Side-chain swaps in a minibinder against an ArsR-type domain protein

The target was an HTH arsR-type domain-containing protein from a Thermoproteota archaeon.

Target sequence: MAGDYALKELLELMKLLSSETRLRILEILAEEPVYLEELARQMEMTRQAVLKHLEALSQLGIVSPLREQRGPRGPPRTFYMLNRSVHLSVHVGKGGVLLRTSSPARPERVSIEAVKRLMEEGESLVESDPDAALKLTEEALSELSDLEAYVLWLRERAARRKVYIW

Starting binder, 77 residues: SEIEEMLKEMVDKLIEMIKNGDVDAFNELLDFLDESNLDKDEIKLFYKLFVKKVEEEDIYSSLVDPLVAVFKERLRQ

Computed backbone of the complex, before any changes:
């Protein structure tokens, strides 16, 4: 289903997110961007140790550095921020392994009713045409992915509004 | 006032840069704050004008967050 590049990226995301240290860094950055020195202080790690994790996160675009171009009063500092959201789901079961990702997005159309109709039709076909039933579940999962992306879009908009109300 | 109009013009510039994905918006804000000698009340006004414009234009970009963080750092002292 996914191409070689899509599957490879999903596996790298899973590997990257399997670290408690990197998840804690991401939790800090999810609240606000921070300078490297402050992040190292919060993590109780050296700058070098934290930077190694940040570089790994940056390779997949999850985190981005922003470098100061300050004047002659000292070396430029580097500010780190979340650059994109990551949402992964993994299903292992009869019918196969499904690896999916989504990004927050406001879709043109969403329909809970479409999912309901697809599931009703799929249930009616399970015994007579299981291949068609499986295909309908794949269509329903695609519709659910769009709904989930919309929920995440609103969630992130609300989270940002809380920060702006300072 | 003349300061308020200058701040509105700078907000418009920052917003246009953000809409174009121009990461230099971060340093543009830093440079402006370093050079303009704004007092704390003027920085608060600048922030309010910036947030107002972000909301009016419904801007959803990761580039907004670091600029907000810069404003907050300057207002905390």
């Amino acid at each position: 289903m996914a191409g070689d590049y899509a599957l490879k990226e999903l596996l790298e995301l899973m590997k990257l997110l399997s670290s408690e240290t990197r998840l804690r860094i991401l939790e800090i950055l999810a609240e606000e961007p921070v300078y490297l020195e402050e992040l190292a202080r919060q993590m109780e790690m050296t700058r070098q140790a934290v930077l190694k994790h940040l570089e790994a996160l940056s390779q997949l675009g999850i985190v981005s550095p922003l470098r100061e171009q300050r004047g002659p009063r000292g070396p430029p500092r580097t500010f780190y921020m979340l650059n994109r959201s990551v949402h992964l789901s993994v299903h292992v079961g009869k019918g196969g392994v499904l690896l999916r990702t989504s990004s927050p997005a406001r879709p043109e159309r969403v329909s809970i009713e479409a999912v309901k109709r697809l599931m009703e039709e799929g249930e009616s076909l399970v015994e007579s045409d299981p291949d068609a039933a499986l295909k309908l579940t794949e269509e329903a999962l695609s519709e659910l992915s769009d709904l989930e992306a919309y929920v995440l879009w609103l969630r992130e908009r609300a989270a940002r509004r809380k920060v702006y109300i300072w | 006032s003349e300061i308020e109009e200058m701040l509105k013009e700078m907000v418009d510039k920052l917003i246009e840069m953000i809409k174009n994905g121009d990461v230099d918006a971060f340093n543009e804000l830093l440079d402006f704050l370093d050079e303009s000698n704004l007092d704390k009340d003027e920085i608060k006004l600048f922030y309010k004008l910036f947030v107002k414009k972000v909301e009016e234009e419904d801007i959803y970009s990761s580039l907004v967050d670091p600029l907000v963080a810069v404003f907050k750092e300057r207002l905390r002292q």

All structures and outcomes were computed predictions, with nothing measured in the laboratory.

The first design combined Y47F and V68K. Binder Y47 had hydrogen-bonded to the backbone of target Y164 and rested against W166, while binder V68 lay against Y164. The pair came out far behind the starting binder in the prediction, and no reliable complex emerged. Losing the hydroxyl or placing a charge beside an aromatic ring could each have been responsible.

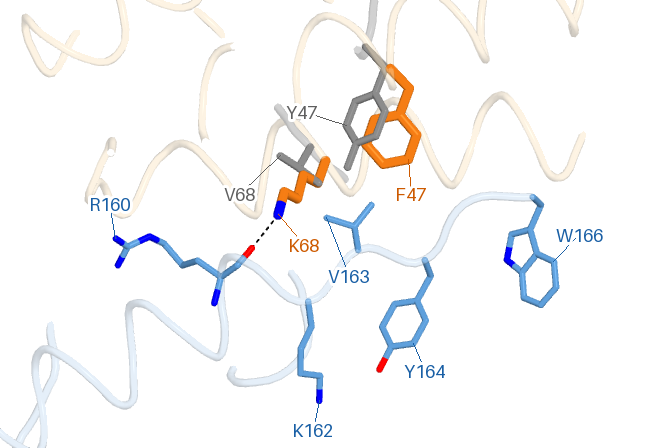
Y47F and V68K near target Y164 and W166, with old side chains gray, new ones orange and target residues blue. These views use one predicted model apiece and draw its polar contacts as dashes; only those that persist from model to model count as bonds in the text.

V70I altered a helix 4 residue that had no consistent contact with the target. Predicted binding was essentially unchanged. Isoleucine did not engage the target either, so its extra carbon probably had nothing to add.

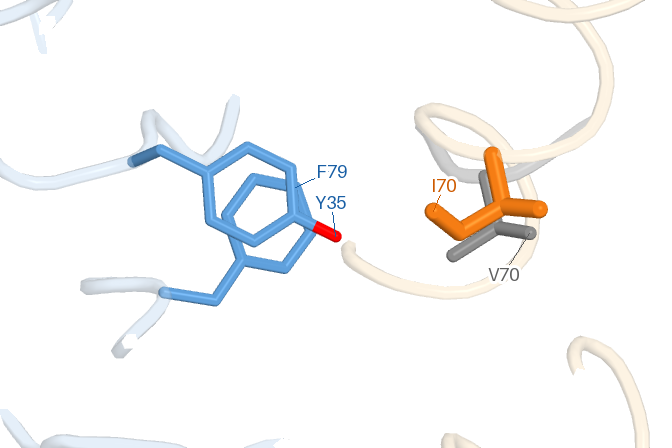
V70I with target Y35 and F79.

Y60E was paired with R76M. Binder Y60, in the loop before helix 4, had lain against target W153 and E156 and hydrogen-bonded to the latter; binder R76 only grazed target W166. The swaps were predicted to destabilize the complex severely, leaving its arrangement uncertain. Trading a ring for an acid near target E156 may have been costly, although neither swap was tested alone.

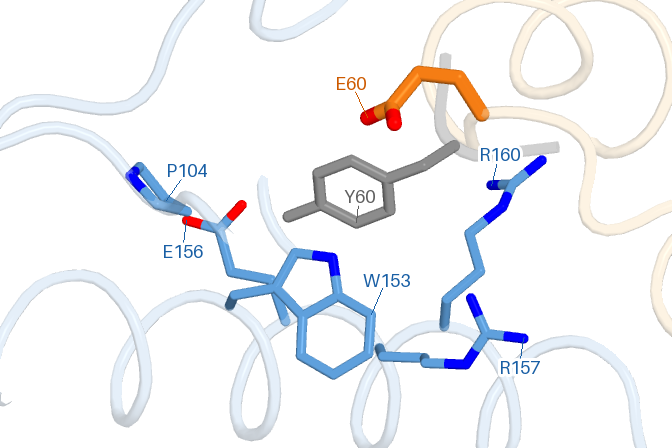
Y60E with target W153, E156 and R160.

V64L enlarged a helix 4 side chain that touched target Y164. The prediction put it about level with the starting binder. Leucine kept that contact, suggesting room for either aliphatic residue. Binder D58 and S62 gained polar contacts and Y60 lost some packing, with no evident net benefit.

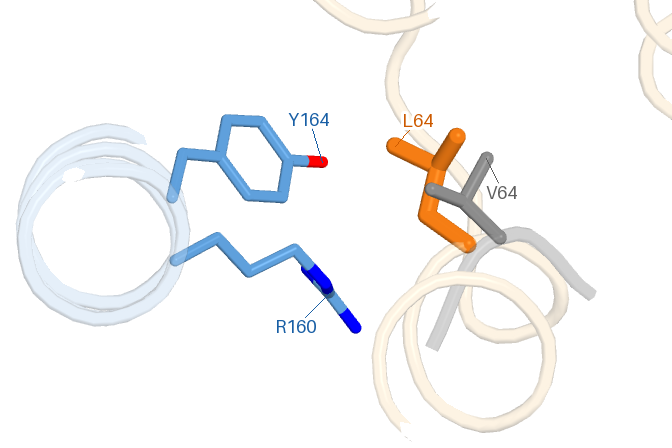
V64L with target R160 and Y164.

E73R reversed the charge of a helix 4 residue that had only brushed target Y35 and R77. This design was predicted to bind more tightly and became the working design. The arginine formed a salt bridge with target E38 and lay against Y35 and F79. It probably suited the site because its long chain could cover aromatic surface while its positive tip reached the acid.

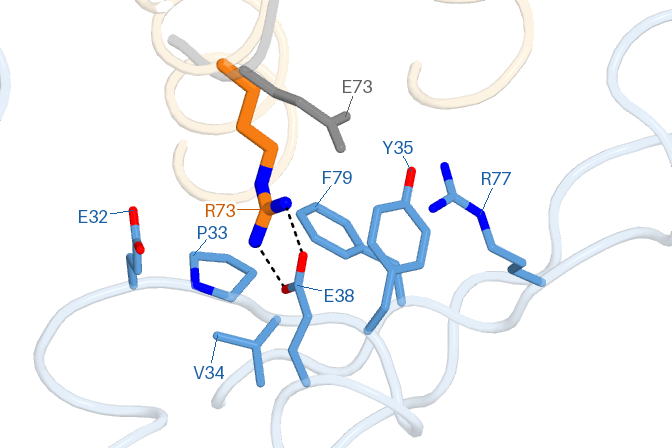
E73R with target Y35, E38, R77 and F79.

The next design carried E55D, D58Q and L63I. Binder E55 and D58 had formed salt bridges with target R161 and R157, respectively, and binder L63 had lightly touched target M81. Together they were predicted to diminish binding, and none was kept. D55 retained its bridge, but Q58 and I63 made no lasting contact, and binder V54 came away from target Y164. The lost charge pair with target R157 was one plausible cause.

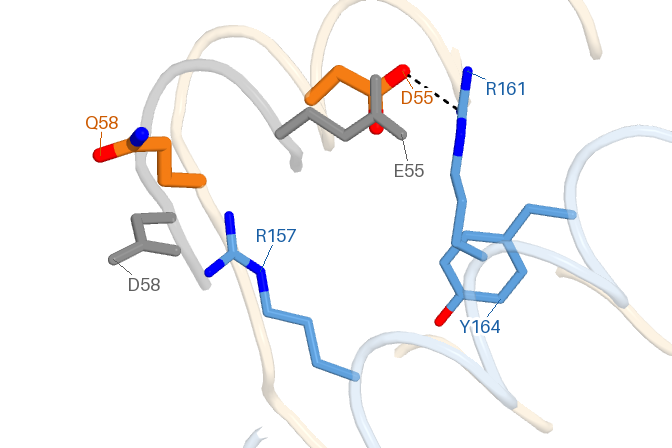
E55D and D58Q with target R157, R161 and Y164.

E55W and R73I were then combined, replacing the binder's salt-bridge partners for target R161 and E38; R73 had also covered target Y35 and F79. The design was predicted to bind far more weakly. The tryptophan settled against target R157, R161 and Y164, whereas the isoleucine scarcely reached Y35. The new aromatic contacts apparently could not offset the loss of two bridges and the arginine's reach.

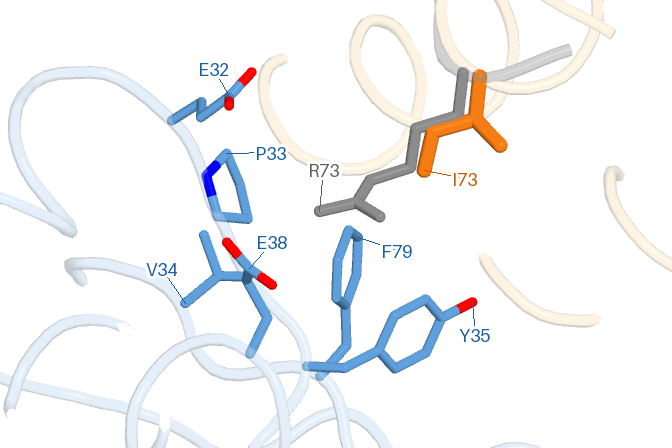
R73I with target Y35, E38 and F79.

F26I was tested with R76S. In binder helix 2, F26 had rested on target L66, E68 and F79, while binder R76 skimmed target E32 and W166. The pair fell far behind in the prediction and could not be placed reliably on the target. Given how little R76 touched, the likelier cause was that isoleucine could not fill the space of the phenyl ring.

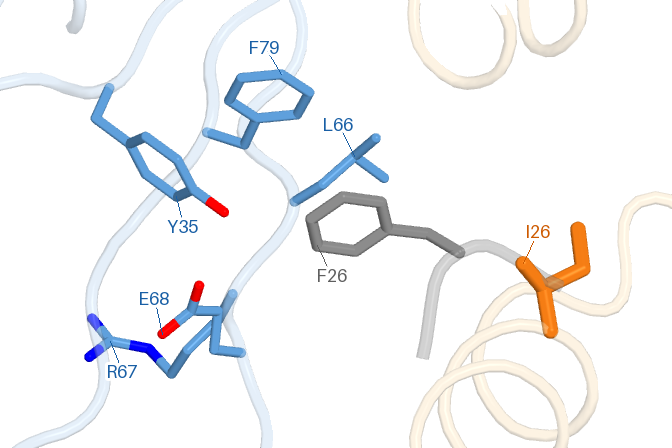
F26I, overlaid on the earlier design's pose, with target L66, E68 and F79.

L30G and D34E also fell in helix 2. Binder L30 had leaned on target E68, and binder D34 had formed a salt bridge with the target's own R73. A large drop in binding was predicted. G30 lost its contact, E34 merely grazed target R70, and binder V23 separated from target L66. Glycine removes packing surface and favors helices poorly, which may have loosened this region, though the longer acid could have contributed.

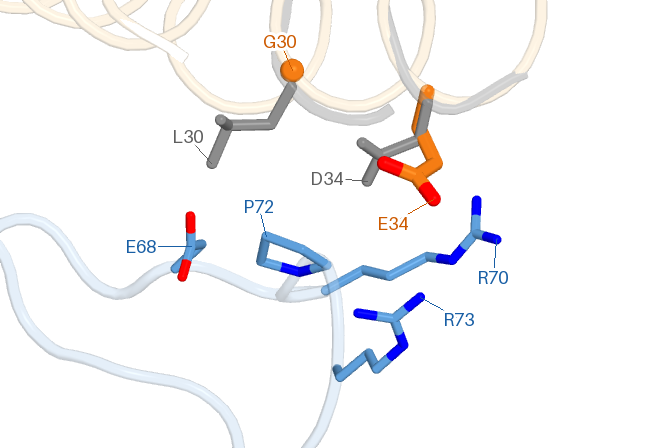
L30G and D34E with target E68, R70 and R73.

Y60D was made on its own, at the loop tyrosine that touched target W153 and hydrogen-bonded to E156. It was predicted to destabilize the complex greatly, and no dependable binding mode remained. With the rest of the binder unchanged, a short acid apparently could not stand in for the ring and its hydroxyl.

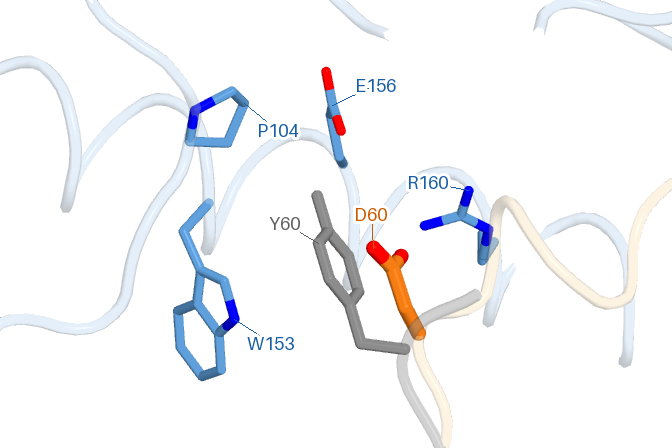
Y60D, overlaid on the earlier design's pose, with target W153, E156 and R160.

V51E came together with R73E. Binder V51, in helix 3, had sat against target Y164, and binder R73 had engaged target Y35, F79 and E38. This design came out far behind, with its position on the target unresolved. One acid probably crowded an aromatic surface and the other faced target E38, so both were plausible liabilities.

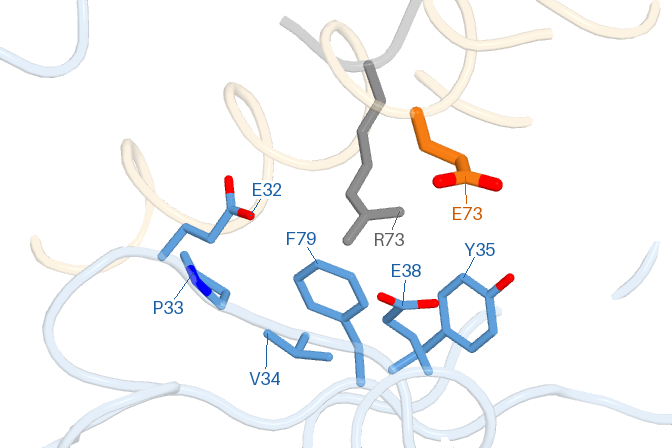
R73E with target Y35, E38 and F79.

Another design combined Y47F, S62P and R73E. Binder Y47 had touched target Y164 and W166 and bonded to the Y164 backbone, S62 had hydrogen-bonded to target N83, and R73 had bridged to target E38. Weaker binding was predicted, so the working design stayed as it was. F47 and P62 kept their packing without the hydrogen bonds, while E73 hardly met target Y35. Reversing the beneficial E73R swap probably explained at least part of the decline.

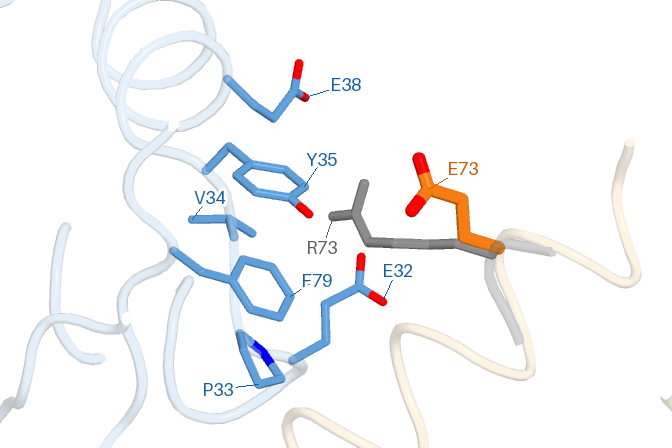
R73E with target P33, Y35, E38 and F79.

Y60D and S62P were next tried together, replacing the binder tyrosine beside target W153 and E156 and the serine bonded to target N83. The combination was predicted to boost binding and became the working design. D60 only brushed target R160, P62 stayed against N83, and binder L63 now rested on target M81. Because Y60D alone had fared so badly, the proline evidently changed its effect. It may have stiffened the start of helix 4, where proline fits well, making the tyrosine dispensable; the contacts alone did not explain the reversal.

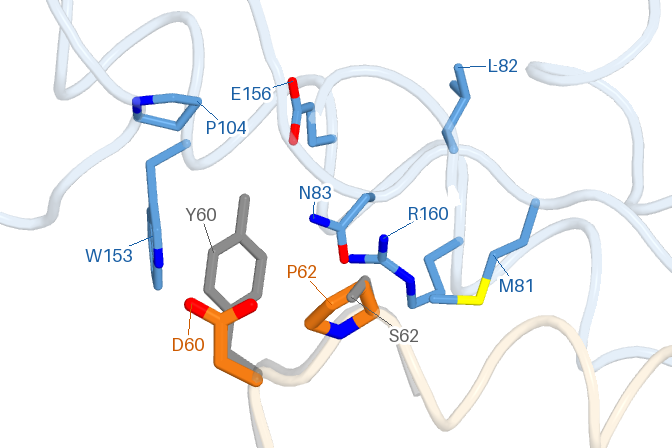
Y60D and S62P with target M81, N83, W153 and R160.

Y47M, P66M and R73Y followed. Binder Y47 had contacted target Y164 and W166, and binder P66 had nestled among target P33, L66, F79 and M81. Binder R73 had added a hydrogen bond to the target P33 backbone to its earlier contacts. The three swaps were predicted to diminish binding sharply, and the model found no convincing complex. Lost polar bonds or crowding by M66 could have been the cause.

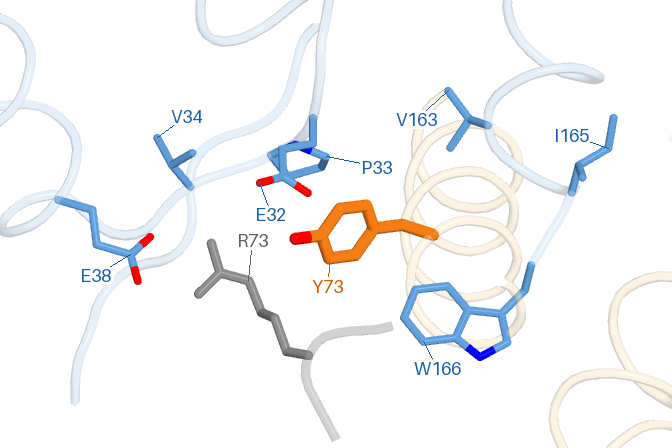
R73Y, overlaid on the earlier design's pose, with target E32, P33 and E38.

D24Q, E55I and P66A were introduced together. Binder D24 had grazed target Q69, E55 had bridged to target R161, and P66 had occupied the hydrophobic patch around target F79. The design came out ahead in the prediction, and all three swaps were carried forward. Q24 hydrogen-bonded to target Q69, I55 lay against target R161 and Y164, and A66 touched only target F79. Binder D60 also gained a salt bridge to target R160, while P62 reached target M81 and L63 shifted from M81 to L66. The smaller alanine may have let helix 4 settle differently, but no single swap could be credited.

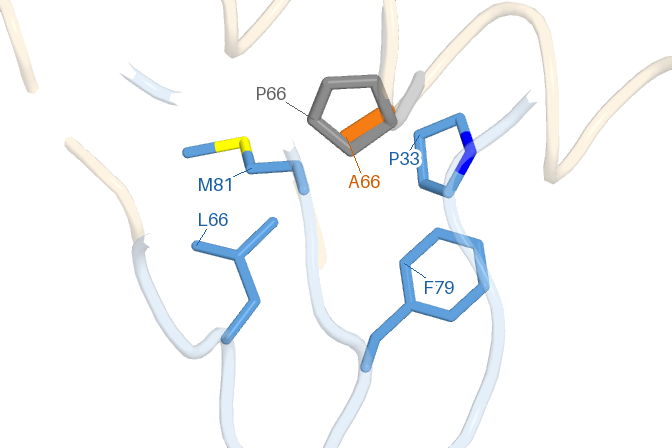
P66A with target P33, L66, F79 and M81.

M6K was paired with L75I. Binder M6, in helix 1, had no regular target contact, and binder L75 lay against target W166. Predicted binding scarcely changed, and neither swap was kept. K6 stayed clear of the target and I75 preserved the W166 contact, suggesting tolerance at both positions despite small contact losses at binder Y47 and K72.

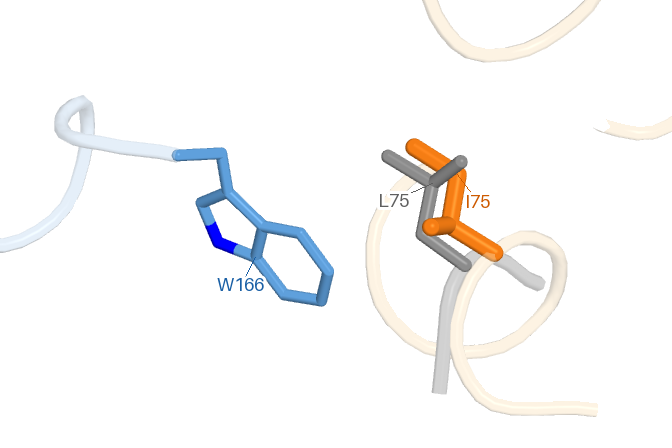
L75I with target W166.

The best design overall carried D24Q, E55I, Y60D, S62P, P66A and E73R. It was predicted to bind far more tightly than the starting binder, with a confidently modelled interface.

Final sequence: SEIEEMLKEMVDKLIEMIKNGDVQAFNELLDFLDESNLDKDEIKLFYKLFVKKVIEEDIDSPLVDALVAVFKRRLRQ

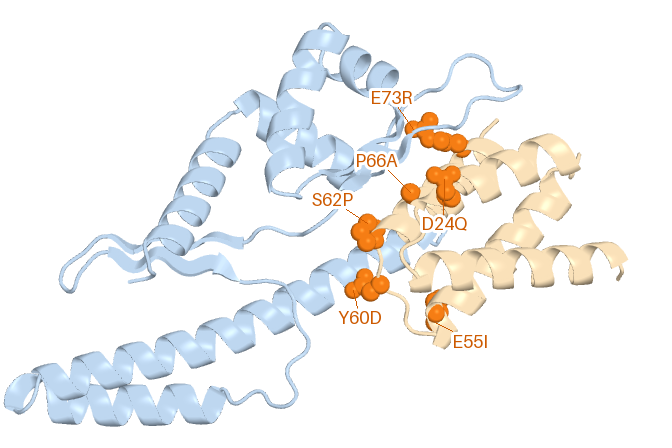
The final complex, with the target pale blue, the binder pale orange and side chains that differ from the start as orange spheres.

The predictions favored a binder that covered two nonpolar regions of this target. Around target Y164 and W166, binder V51, V54, I55, V64, V68 and L75 supplied aliphatic surface, while Y47 and K72 added hydrogen bonds to the target backbone. Around target P33, L66, F79 and M81, they favored aromatic F26 alongside compact V23, P62, L63, A66 and A69. Complementary charges bordered these regions. The best-isolated gain was arginine at binder position 73, facing target E38. Binder acids at 58, 60 and 65 met target R157 and R160, and those at 31 and 34 met target R73, while binder Q24 and N27 hydrogen-bonded to the target's R67–Q69 stretch.

The predictions disfavored replacing binder R73, and replacing Y60 with an acid unless P62 was present. Designs that put charges at binder 51 or 68, removed the Y47 hydroxyl, neutralized D58, or shrank F26 or L30 also fell behind, although each of those swaps was tested only in combination.